# Reading side-chain changes in an antibody against a molybdenum-pterin-binding protein

The target is a molybdenum-pterin-binding protein from Thermocrinis.

Target sequence: MNTIKGTVVSVNSANGLCEVEVKTPLGSIYAVVLESPGEAEFVKQNKQVRCVFKETEVLLLREKVSQINLFEGTVRSLEKGRVLSTLVVDCKGQEIRVMLTSRQVDTLGLSQGKEVYMLLSPMHVVLEAEDE

Starting antibody Fv, numbered sequentially along each chain: VH: DVQLQESGPSLVKPSQTLSLTCSVTGDSISKNFWSWIRKFPGNRLEYMGYVLASGFPTYNPSLKSRISITRDTSKNQYYLDLNSVTTEDTATYYCANGYLDYWGQGTLVTVSA VL: DIVLTQSPATLSVTPGNSVSLSCRASQSIDDDLHWYQQKSHESPRLLIKFGSIRASGIPSRFSGSGSGTDFTLSINSVETEDFGMYFCQQADSMPFTFGGGTKLEIK

Folding the sequences together gives this model.
């Protein structure tokens, strides 16, 4: 699991769903959450939250694309297995764990020191209340 | 709360290595990234670099050949080594957390013969 | 490196009046701009993060605005404890850089 702290800066609600923009050191992370009393309490503007997402939900690209939730980073480690590979990407001091298939790693030509873009679907981001 | 405190010599001779320690309390250095910053006479601030939670460092390119940032997780400390110093390295040195919302008190290091 | 240019270098103000401090970046940094206060013999203190978000415990008389290349720190009704140095800092790309500072002093 990856966890990034941030501040809610906008909320856009419709049809029982909220799109939440969270300002983080990576940049703005957009997340889609259910509109509910508990979530409404901590997904208000200026609230501190944690953005949570799995290492299997991060895609890597070698070139920038026009998308939200796109963050530039550098590969700091790569542990390549037969089927799966685990990477650590440094984005402005935040370490993001990424799990790809080893075929994806080969196709992208990834190795330590390579610059990458991390892409994360807003549908894969979970928001949690920050206690302090 | 997180607290940081710099320690080390206040006087270093030219060509020597400047070595400083940052002691951290209130958080584990293995959970966050940690920074070194210096302030020159005349109020110019320079970001020197950081060390990741994993121990991997990233340095300001202007210092890359001379700087080393390391850590000791068992002591909850991280370190700055700046090689081959000159009088131009005279500054107040600060340790801080990665996002610079907690700073140490600063330590003045004078480089003089 | 991204250069941050702060103006004015020195700003003299009578307590109770309001001021604005400028920080301009040599290229767009979105809103990755942070403001610090440093008083004599103290460490820098974070005031504003991401251009406009007040840090915890910062009085509401401090506000930040701007994005891209032009940023402003505003202090409404300056108090005597507000005198000191103010720095902007970008965190868009390494190396992170600081502005040259604005000295706020009593008129």
């Amino acid at each position: 699991m990856n966890t990034i702290k941030g501040t809610v800066v906008s909320v856009n609600s419709a049809n029982g769903l909220c799109e939440v923009e969270v300002k983080t050191p990576l940049g703005s992370i957009y997340a889609v959450v259910l509109e509910s009393p508990g979530e409404a309490e901590f997904v208000k503007q200026n609230k501190q939250v944690r953005c949570v997402f799995k290492e299997t939900e991060v895609l890597l690209l070698r070139e920038k694309v026009s998308q939200i939730n796109l963050f530039e980073g550098t590969v700091r480690s790569l542990e390549k297995g037969r089927v799966l590979s685990t990477l650590v990407v440094d984005c402005k001091g935040q370490e993001i764990r990424v799990m790809l298939t080893s075929r994806q790693v080969d196709t992208l030509g990834l190795s330590q020191g390579k610059e990458v873009y991390m892409l994360l679907s807003p549908m894969h981001v979970v928001l949690e209340a920050e206690d302090e | 709360d997180v607290q940081l405190q710099e320690s080390g010599p206040s006087l270093v001779k030219p060509s020597q290595t400047l070595s400083l320690t940052c002691s951290v309390t209130g958080d584990s250095i293995s959970k966050n990234f940690w920074s070194w910053i210096r302030k020159f006479p005349g109020n110019r601030l320079e970001y020197m670099g950081y060390v990741l939670a994993s121990g991997f460092p990233t340095y300001n390119p202007s210092l890359k050949s001379r700087i080393s940032i390391t850590r000791d997780t068992s002591k909850n400390q991280y370190y700055l080594d700046l090689n081959s110093v000159t009088t131009e390295d005279t500054a107040t040195y600060y340790c801080a957390n990665g996002y610079l919302d907690y700073w140490g008190q600063g330590t003045l290091v004078t480089v003089s013969a | 490196d991204i250069v941050l240019t702060q103006s004015p270098a020195t700003l003299s103000v009578t307590p109770g009046n309001s001021v604005s401090l400028s920080c301009r970046a040599s290229q767009s940094i979105d809103d990755d701009l942070h403001w610090y206060q440093q008083k004599s013999h103290e460490s820098p203190r974070l005031l504003i993060k991401f251009g406009s978000i007040r840090a915890s415990g910062i009085p509401s008389r401090f506000s930040g605005s701007g994005s891209g290349t032009d940023f402003t720190l505003s202090i409404n009704s300056v108090e005597t404890e507000d005198f000191g140095m103010y720095f902007c800092q970008q965190a868009d790309s390494m190396p992170f850089t600081f502005g040259g500072g604005t000295k706020l002093e009593i008129k």

Every structure here, and every verdict on whether binding rises, falls or holds, is computed rather than measured.

## Round 1

Q: Heavy F33 rests on target G93, while heavy Y50 hydrogen-bonds to target D90 and the G93 backbone. What follows from heavy F33->Y / heavy Y50->W?

A: Predicted binding is sharply reduced, and the starting design remains the template. The variant cannot be placed reliably on the target, so there are no contacts to explain the loss.

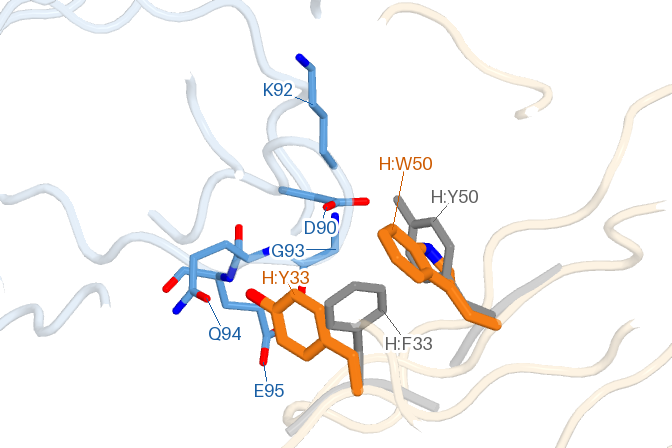
Heavy F33->Y / heavy Y50->W laid onto the earlier pose near target D90 and G93, with old side chains gray, new ones orange and target residues blue. The close-ups each come from a single predicted structure, whose polar contacts are dashed; only those that persist from model to model count as bonds in the text.

## Round 2

Q: Light I53 lies against target T7 and K23, and the backbone of light D92 hydrogen-bonds to target K92. How does light I53->F / light D92->A fare?

A: Predicted binding is essentially unchanged, so the template stays. The new ring meets target V9, and the alanine only grazes target K92. Both positions may be tolerant, or the effects may cancel.

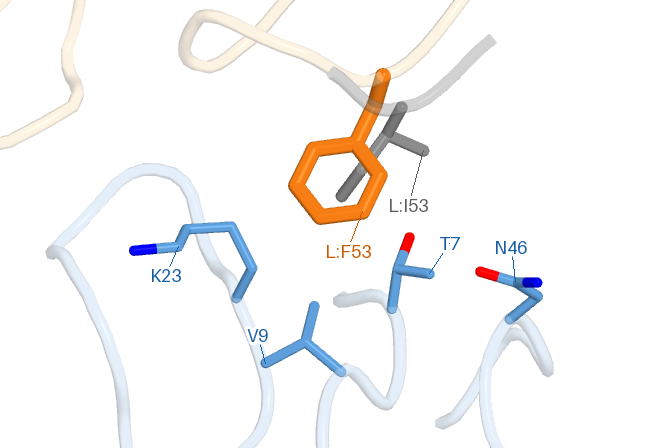
Light I53->F beside target T7, V9 and K23.

## Round 3

Q: Heavy L52 sits against target D90, G93 and E95, while light F96 hardly reaches target K92. What does heavy L52->T / light F96->Y do?

A: Predicted binding is improved, and this becomes the template. Heavy T52 hydrogen-bonds to target E95, and heavy F33 and Y50 gain contact with target K92, which light Y96 only brushes. A small hydroxyl side chain plausibly suits this acidic patch better than leucine, though neither substitution is tested alone.

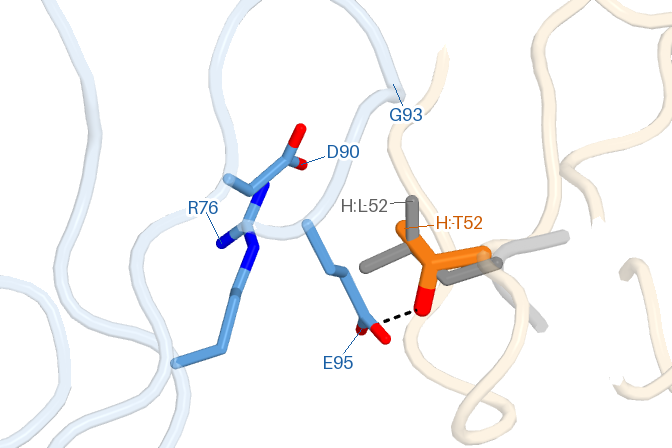
Heavy L52->T among target D90, G93 and E95.

## Round 4

Q: Heavy T58 hydrogen-bonds to target R76, and the light A91 backbone to target K92. What comes of heavy T58->R / light A91->E?

A: Predicted binding is reduced, and the pair is dropped. The arginine loses the bond to target R76 and scarcely meets D90. Light E91 keeps the backbone bond, while light F50 leaves target P25. Placing a positive charge near target R76 may be part of the cost.

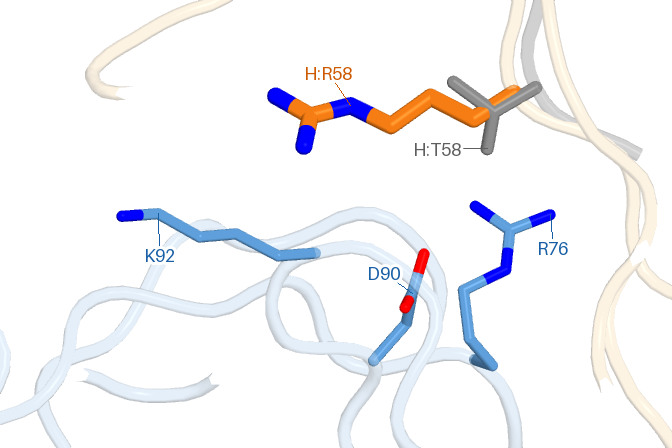
Heavy T58->R near target R76 and D90.

## Round 5

Q: Heavy F33 now covers target K92 and G93, and light D92 just skims that lysine. What happens with heavy F33->R / light D92->R?

A: The template stays, because predicted binding is greatly reduced. Heavy R33 bonds to the target K92 backbone, but light R92 brings a like charge close to the same lysine, and heavy Y50 loses target D90 and K92. Repulsion and the lost tyrosine contacts probably outweigh new bonds to target K5 and T7.

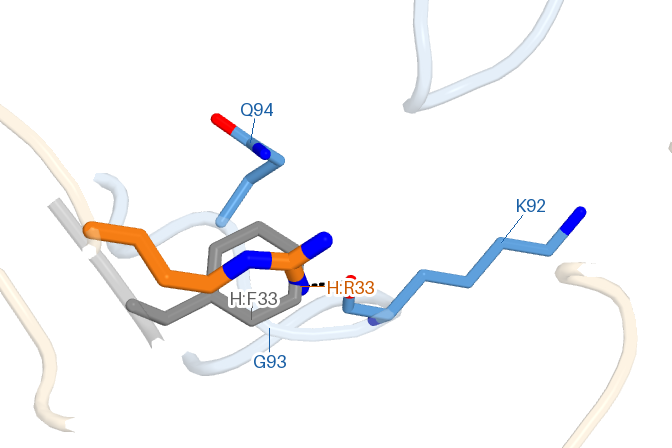
Heavy F33->R beside target K92 and G93.

## Round 6

Q: Heavy F56 leans on target R76, and light F50 spans target K23, T24 and P25. How does the design respond to heavy F56->L / light F50->W?

A: Predicted binding is reduced, and neither is kept. Leucine still meets target R76, and tryptophan adds target G27 to the old contacts, so the contacts do not explain the decline. One possibility is that arginine pairs better with an aromatic face than with leucine.

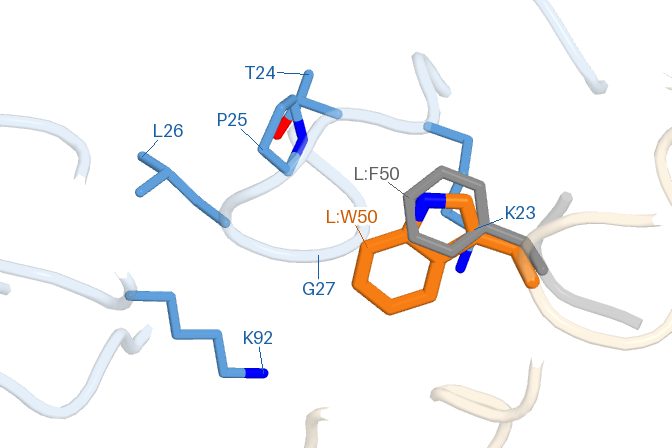
Light F50->W with target K23, T24, P25 and G27.

## Round 7

Q: Heavy Y99 touches target P25 and hydrogen-bonds to Q94, while light D32 forms a salt bridge with target K92. What is the effect of heavy Y99->F / light D32->T?

A: Predicted binding is about unchanged, and the template holds. Heavy F99 lies against target P25 and Q94, but the hydrogen bond and salt bridge are gone. Neither seems essential, perhaps because such polar pairings compete with water.

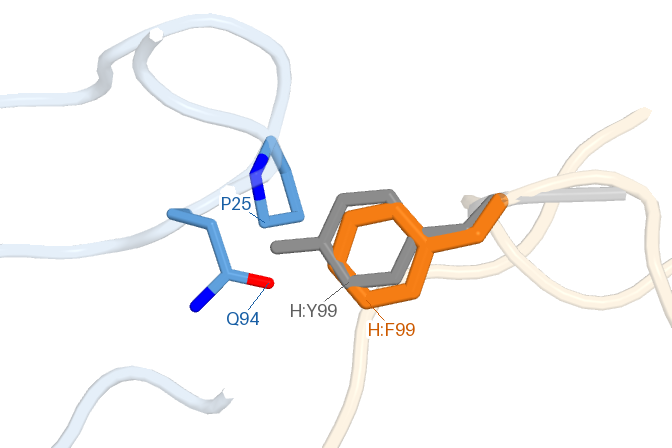
Heavy Y99->F next to target P25 and Q94.

## Round 8

Q: Heavy F33 contacts target K92 and G93, heavy T58 bonds to target R76, and light M94 has no consistent partner. Where does heavy F33->P / heavy T58->S / light M94->L lead?

A: Predicted binding is improved, and all three enter the template. Proline keeps target G93, while serine and leucine only brush target R76 and K92, respectively. Light F50 loses target T24 and P25. These sparser contacts do not account for the gain; proline may favor a useful loop shape, but its share is unknown.

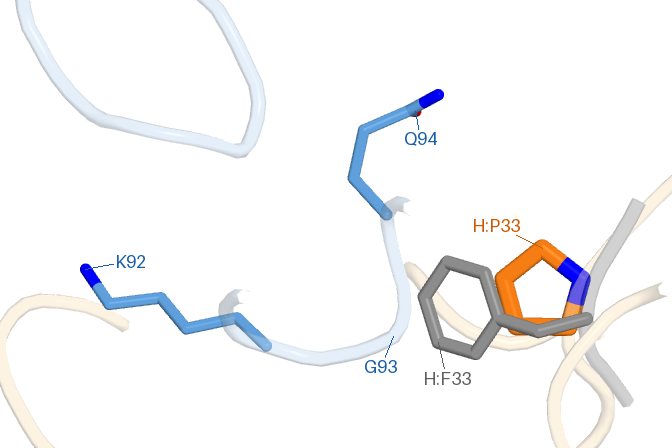
Heavy F33->P near target K92, G93 and Q94.

## Round 9

Q: Heavy T52 touches target G93 and hydrogen-bonds to E95, while light Y96 grazes target K92. What about heavy T52->A / light Y96->F?

A: With this pair, predicted binding is reduced, so the template stands. Light F96 settles against target K92, and alanine still touches target E95 but cannot bond to it through its side chain. The missing threonine hydroxyl is a likely cause, consistent with round 3.

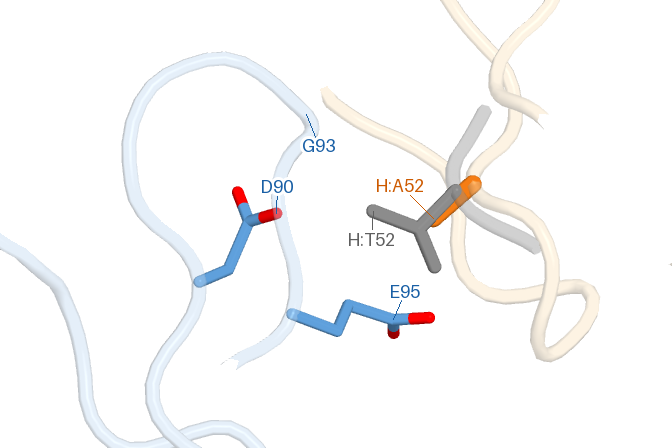
Heavy T52->A beside target G93 and E95.

## Round 10

Q: Heavy Y50 bonds to target D90 and G93, heavy S54 bonds to target E95, and heavy F56 rests on target R76. What does heavy Y50->F / heavy S54->N / heavy F56->I bring?

A: Predicted binding is steeply reduced, and the variant is set aside. The pose shifts: heavy F50 retains only target G93, the asparagine and isoleucine make glancing contacts, and heavy T52 loses its bond to target E95. The hydroxyl groups facing these acidic residues may work together to hold the loop in place.

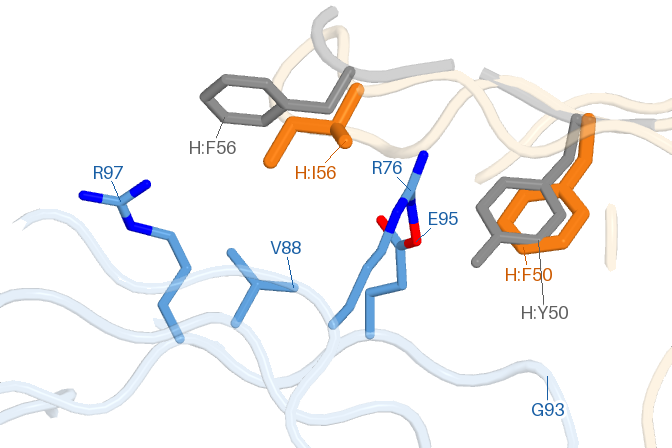
Heavy Y50->F / heavy F56->I near target R76, G93 and E95, with the old binder laid onto the new pose.

## Round 11

Q: Heavy P33 and T52 both touch target G93, and the threonine bonds to target E95. How does heavy P33->Y / heavy T52->A turn out?

A: Predicted binding is reduced by a wide margin, leaving the template as it is. Tyrosine touches target G93 and bonds to the K92 backbone, while alanine again forfeits the bond to target E95. The loss exceeds that of round 9, hinting that proline suits this loop better than tyrosine, though the variants also differ at light position 96.

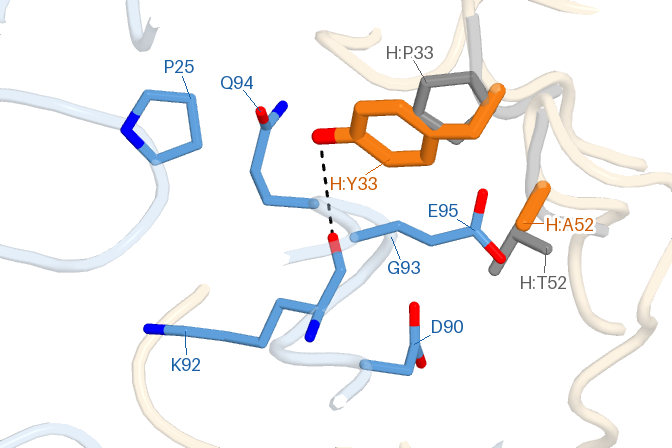
Heavy P33->Y / heavy T52->A with target K92, G93 and E95.

## Round 12

Q: Heavy A53 lies at the edge of target E95, and heavy F56 sits on target R76. What results from heavy A53->I / heavy F56->V?

A: Predicted binding is strongly reduced, and both are discarded. No dependable pose emerges, so crowding by isoleucine and loss of the aromatic ring are only guesses at the cause.

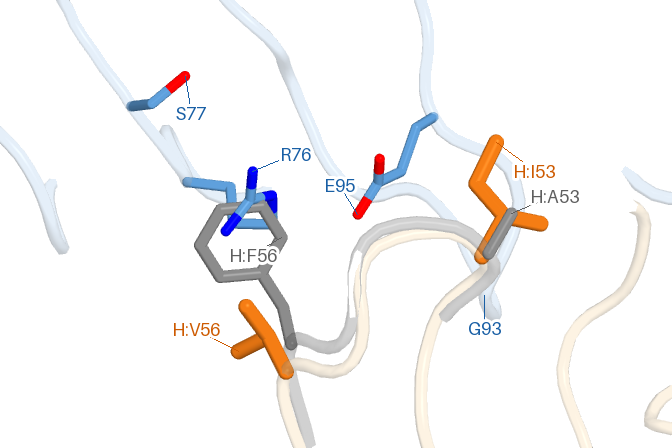
Heavy A53->I / heavy F56->V near target R76 and E95.

## Round 13

Q: Heavy P33 meets target G93, heavy F56 meets target R76, and the framework residue light K49 skims target T7. What follows from heavy P33->N / heavy F56->N / light K49->S?

A: Predicted binding is reduced, and the template is retained. Heavy N33 bonds to the target G93 backbone and heavy N56 to target E95, while light S49 has no steady partner. Contacts with target K5 appear, but heavy Y50 loses its bond to target G93 and its packing against D90 and K92. The new bonds apparently fail to make up for this.

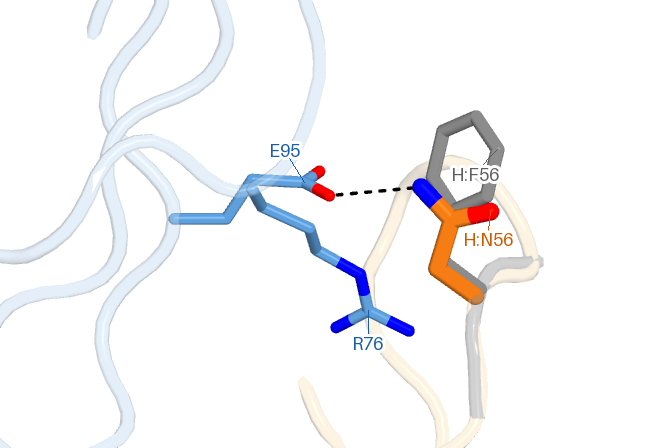
Heavy F56->N near target R76 and E95, with the old binder laid onto the new pose.

## Round 14

Q: Heavy T52 bonds to target E95, which heavy A53 grazes, and heavy Y99 touches target P25 and bonds to Q94. How does heavy T52->Y / heavy A53->D / heavy Y99->W fare?

A: Predicted binding is greatly reduced, and none is carried forward. In a shifted pose, heavy Y52 spreads across target R76 and G93 through E95, and heavy W99 reaches target K5, G6 and P25. Heavy D53 sits near the like charge of target E95, and heavy Y50 loses target D90. Bulk and repulsion probably both disturb the fit.

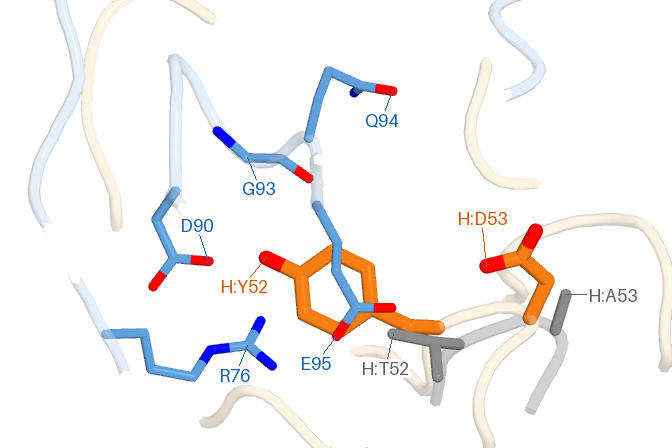
Heavy T52->Y / heavy A53->D near target R76, D90 and E95, with the old binder laid onto the new pose.

## Round 15

Q: Light D31 forms a salt bridge with target K23, and light Y96 brushes target K92. What does light D31->S / light Y96->F do?

A: Predicted binding is improved, and the pair joins the template. Serine hydrogen-bonds to target K23, light F96 lies against target K92, and light F50 regains target T24. Light D30 forms a salt bridge with target K23 in this design, which may make the neighboring aspartate unnecessary. Light Y96->F also appears in the unsuccessful round 9, so its own contribution is uncertain.

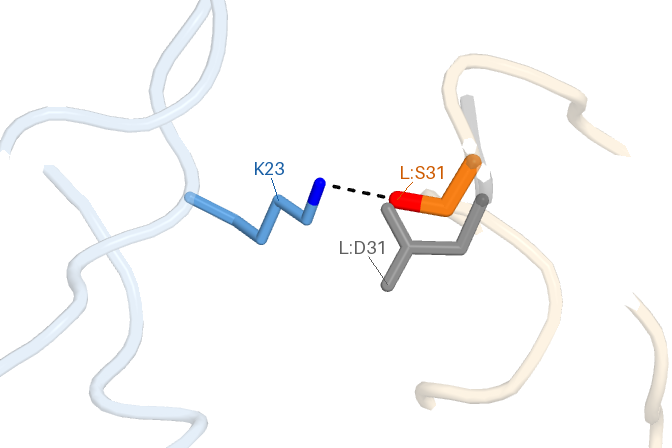
Light D31->S beside target K23.

## What the predictions favor

The best design overall comes from round 15, with predicted binding greatly improved over the start and a confidently modelled interface. It carries heavy F33->P / heavy L52->T / heavy T58->S / light D31->S / light M94->L.

Final sequence: VH: DVQLQESGPSLVKPSQTLSLTCSVTGDSISKNPWSWIRKFPGNRLEYMGYVTASGFPSYNPSLKSRISITRDTSKNQYYLDLNSVTTEDTATYYCANGYLDYWGQGTLVTVSA VL: DIVLTQSPATLSVTPGNSVSLSCRASQSIDSDLHWYQQKSHESPRLLIKFGSIRASGIPSRFSGSGSGTDFTLSINSVETEDFGMYFCQQADSLPFTFGGGTKLEIK

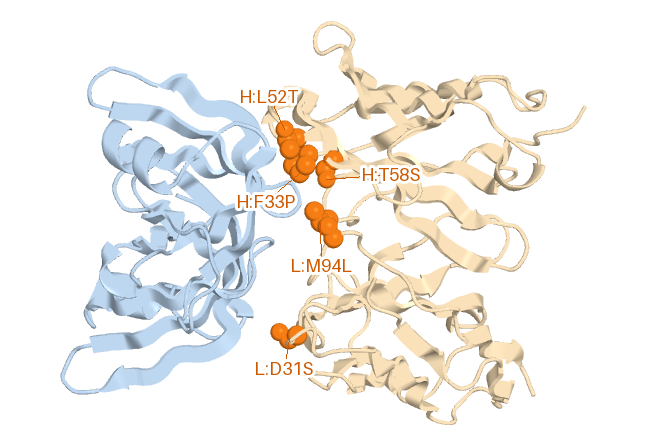
The whole final complex, with the target pale blue, the binder pale orange and side chains that differ from the start as orange spheres.

The interface centers on the target stretch from D90 to E95. Substitutions always come in groups here, so preferences at single positions are inferences. The predictions favor hydroxyl groups facing the acids: heavy Y50 for target D90 and the G93 backbone, and small heavy T52 and S54 for target E95. They also favor compact heavy P33 over target G93, a small residue at heavy position 53, and aromatic heavy F56 against target R76.

Around this center, target K92 receives nonpolar packing from light L94 and F96 and a backbone bond from light A91. Target K23 is met by acidic light D30, polar light S31 and the ring of light F50. Either tyrosine or phenylalanine appears acceptable at heavy position 99, beside target P25 and Q94.

The predictions disfavor positive charges near target R76 or K92, negative charge near target E95, bulk at heavy positions 52 and 53, and replacement of heavy Y50 or F56. Added contacts do not rescue predicted binding in any variant that loosens the hold of heavy Y50 on target D90.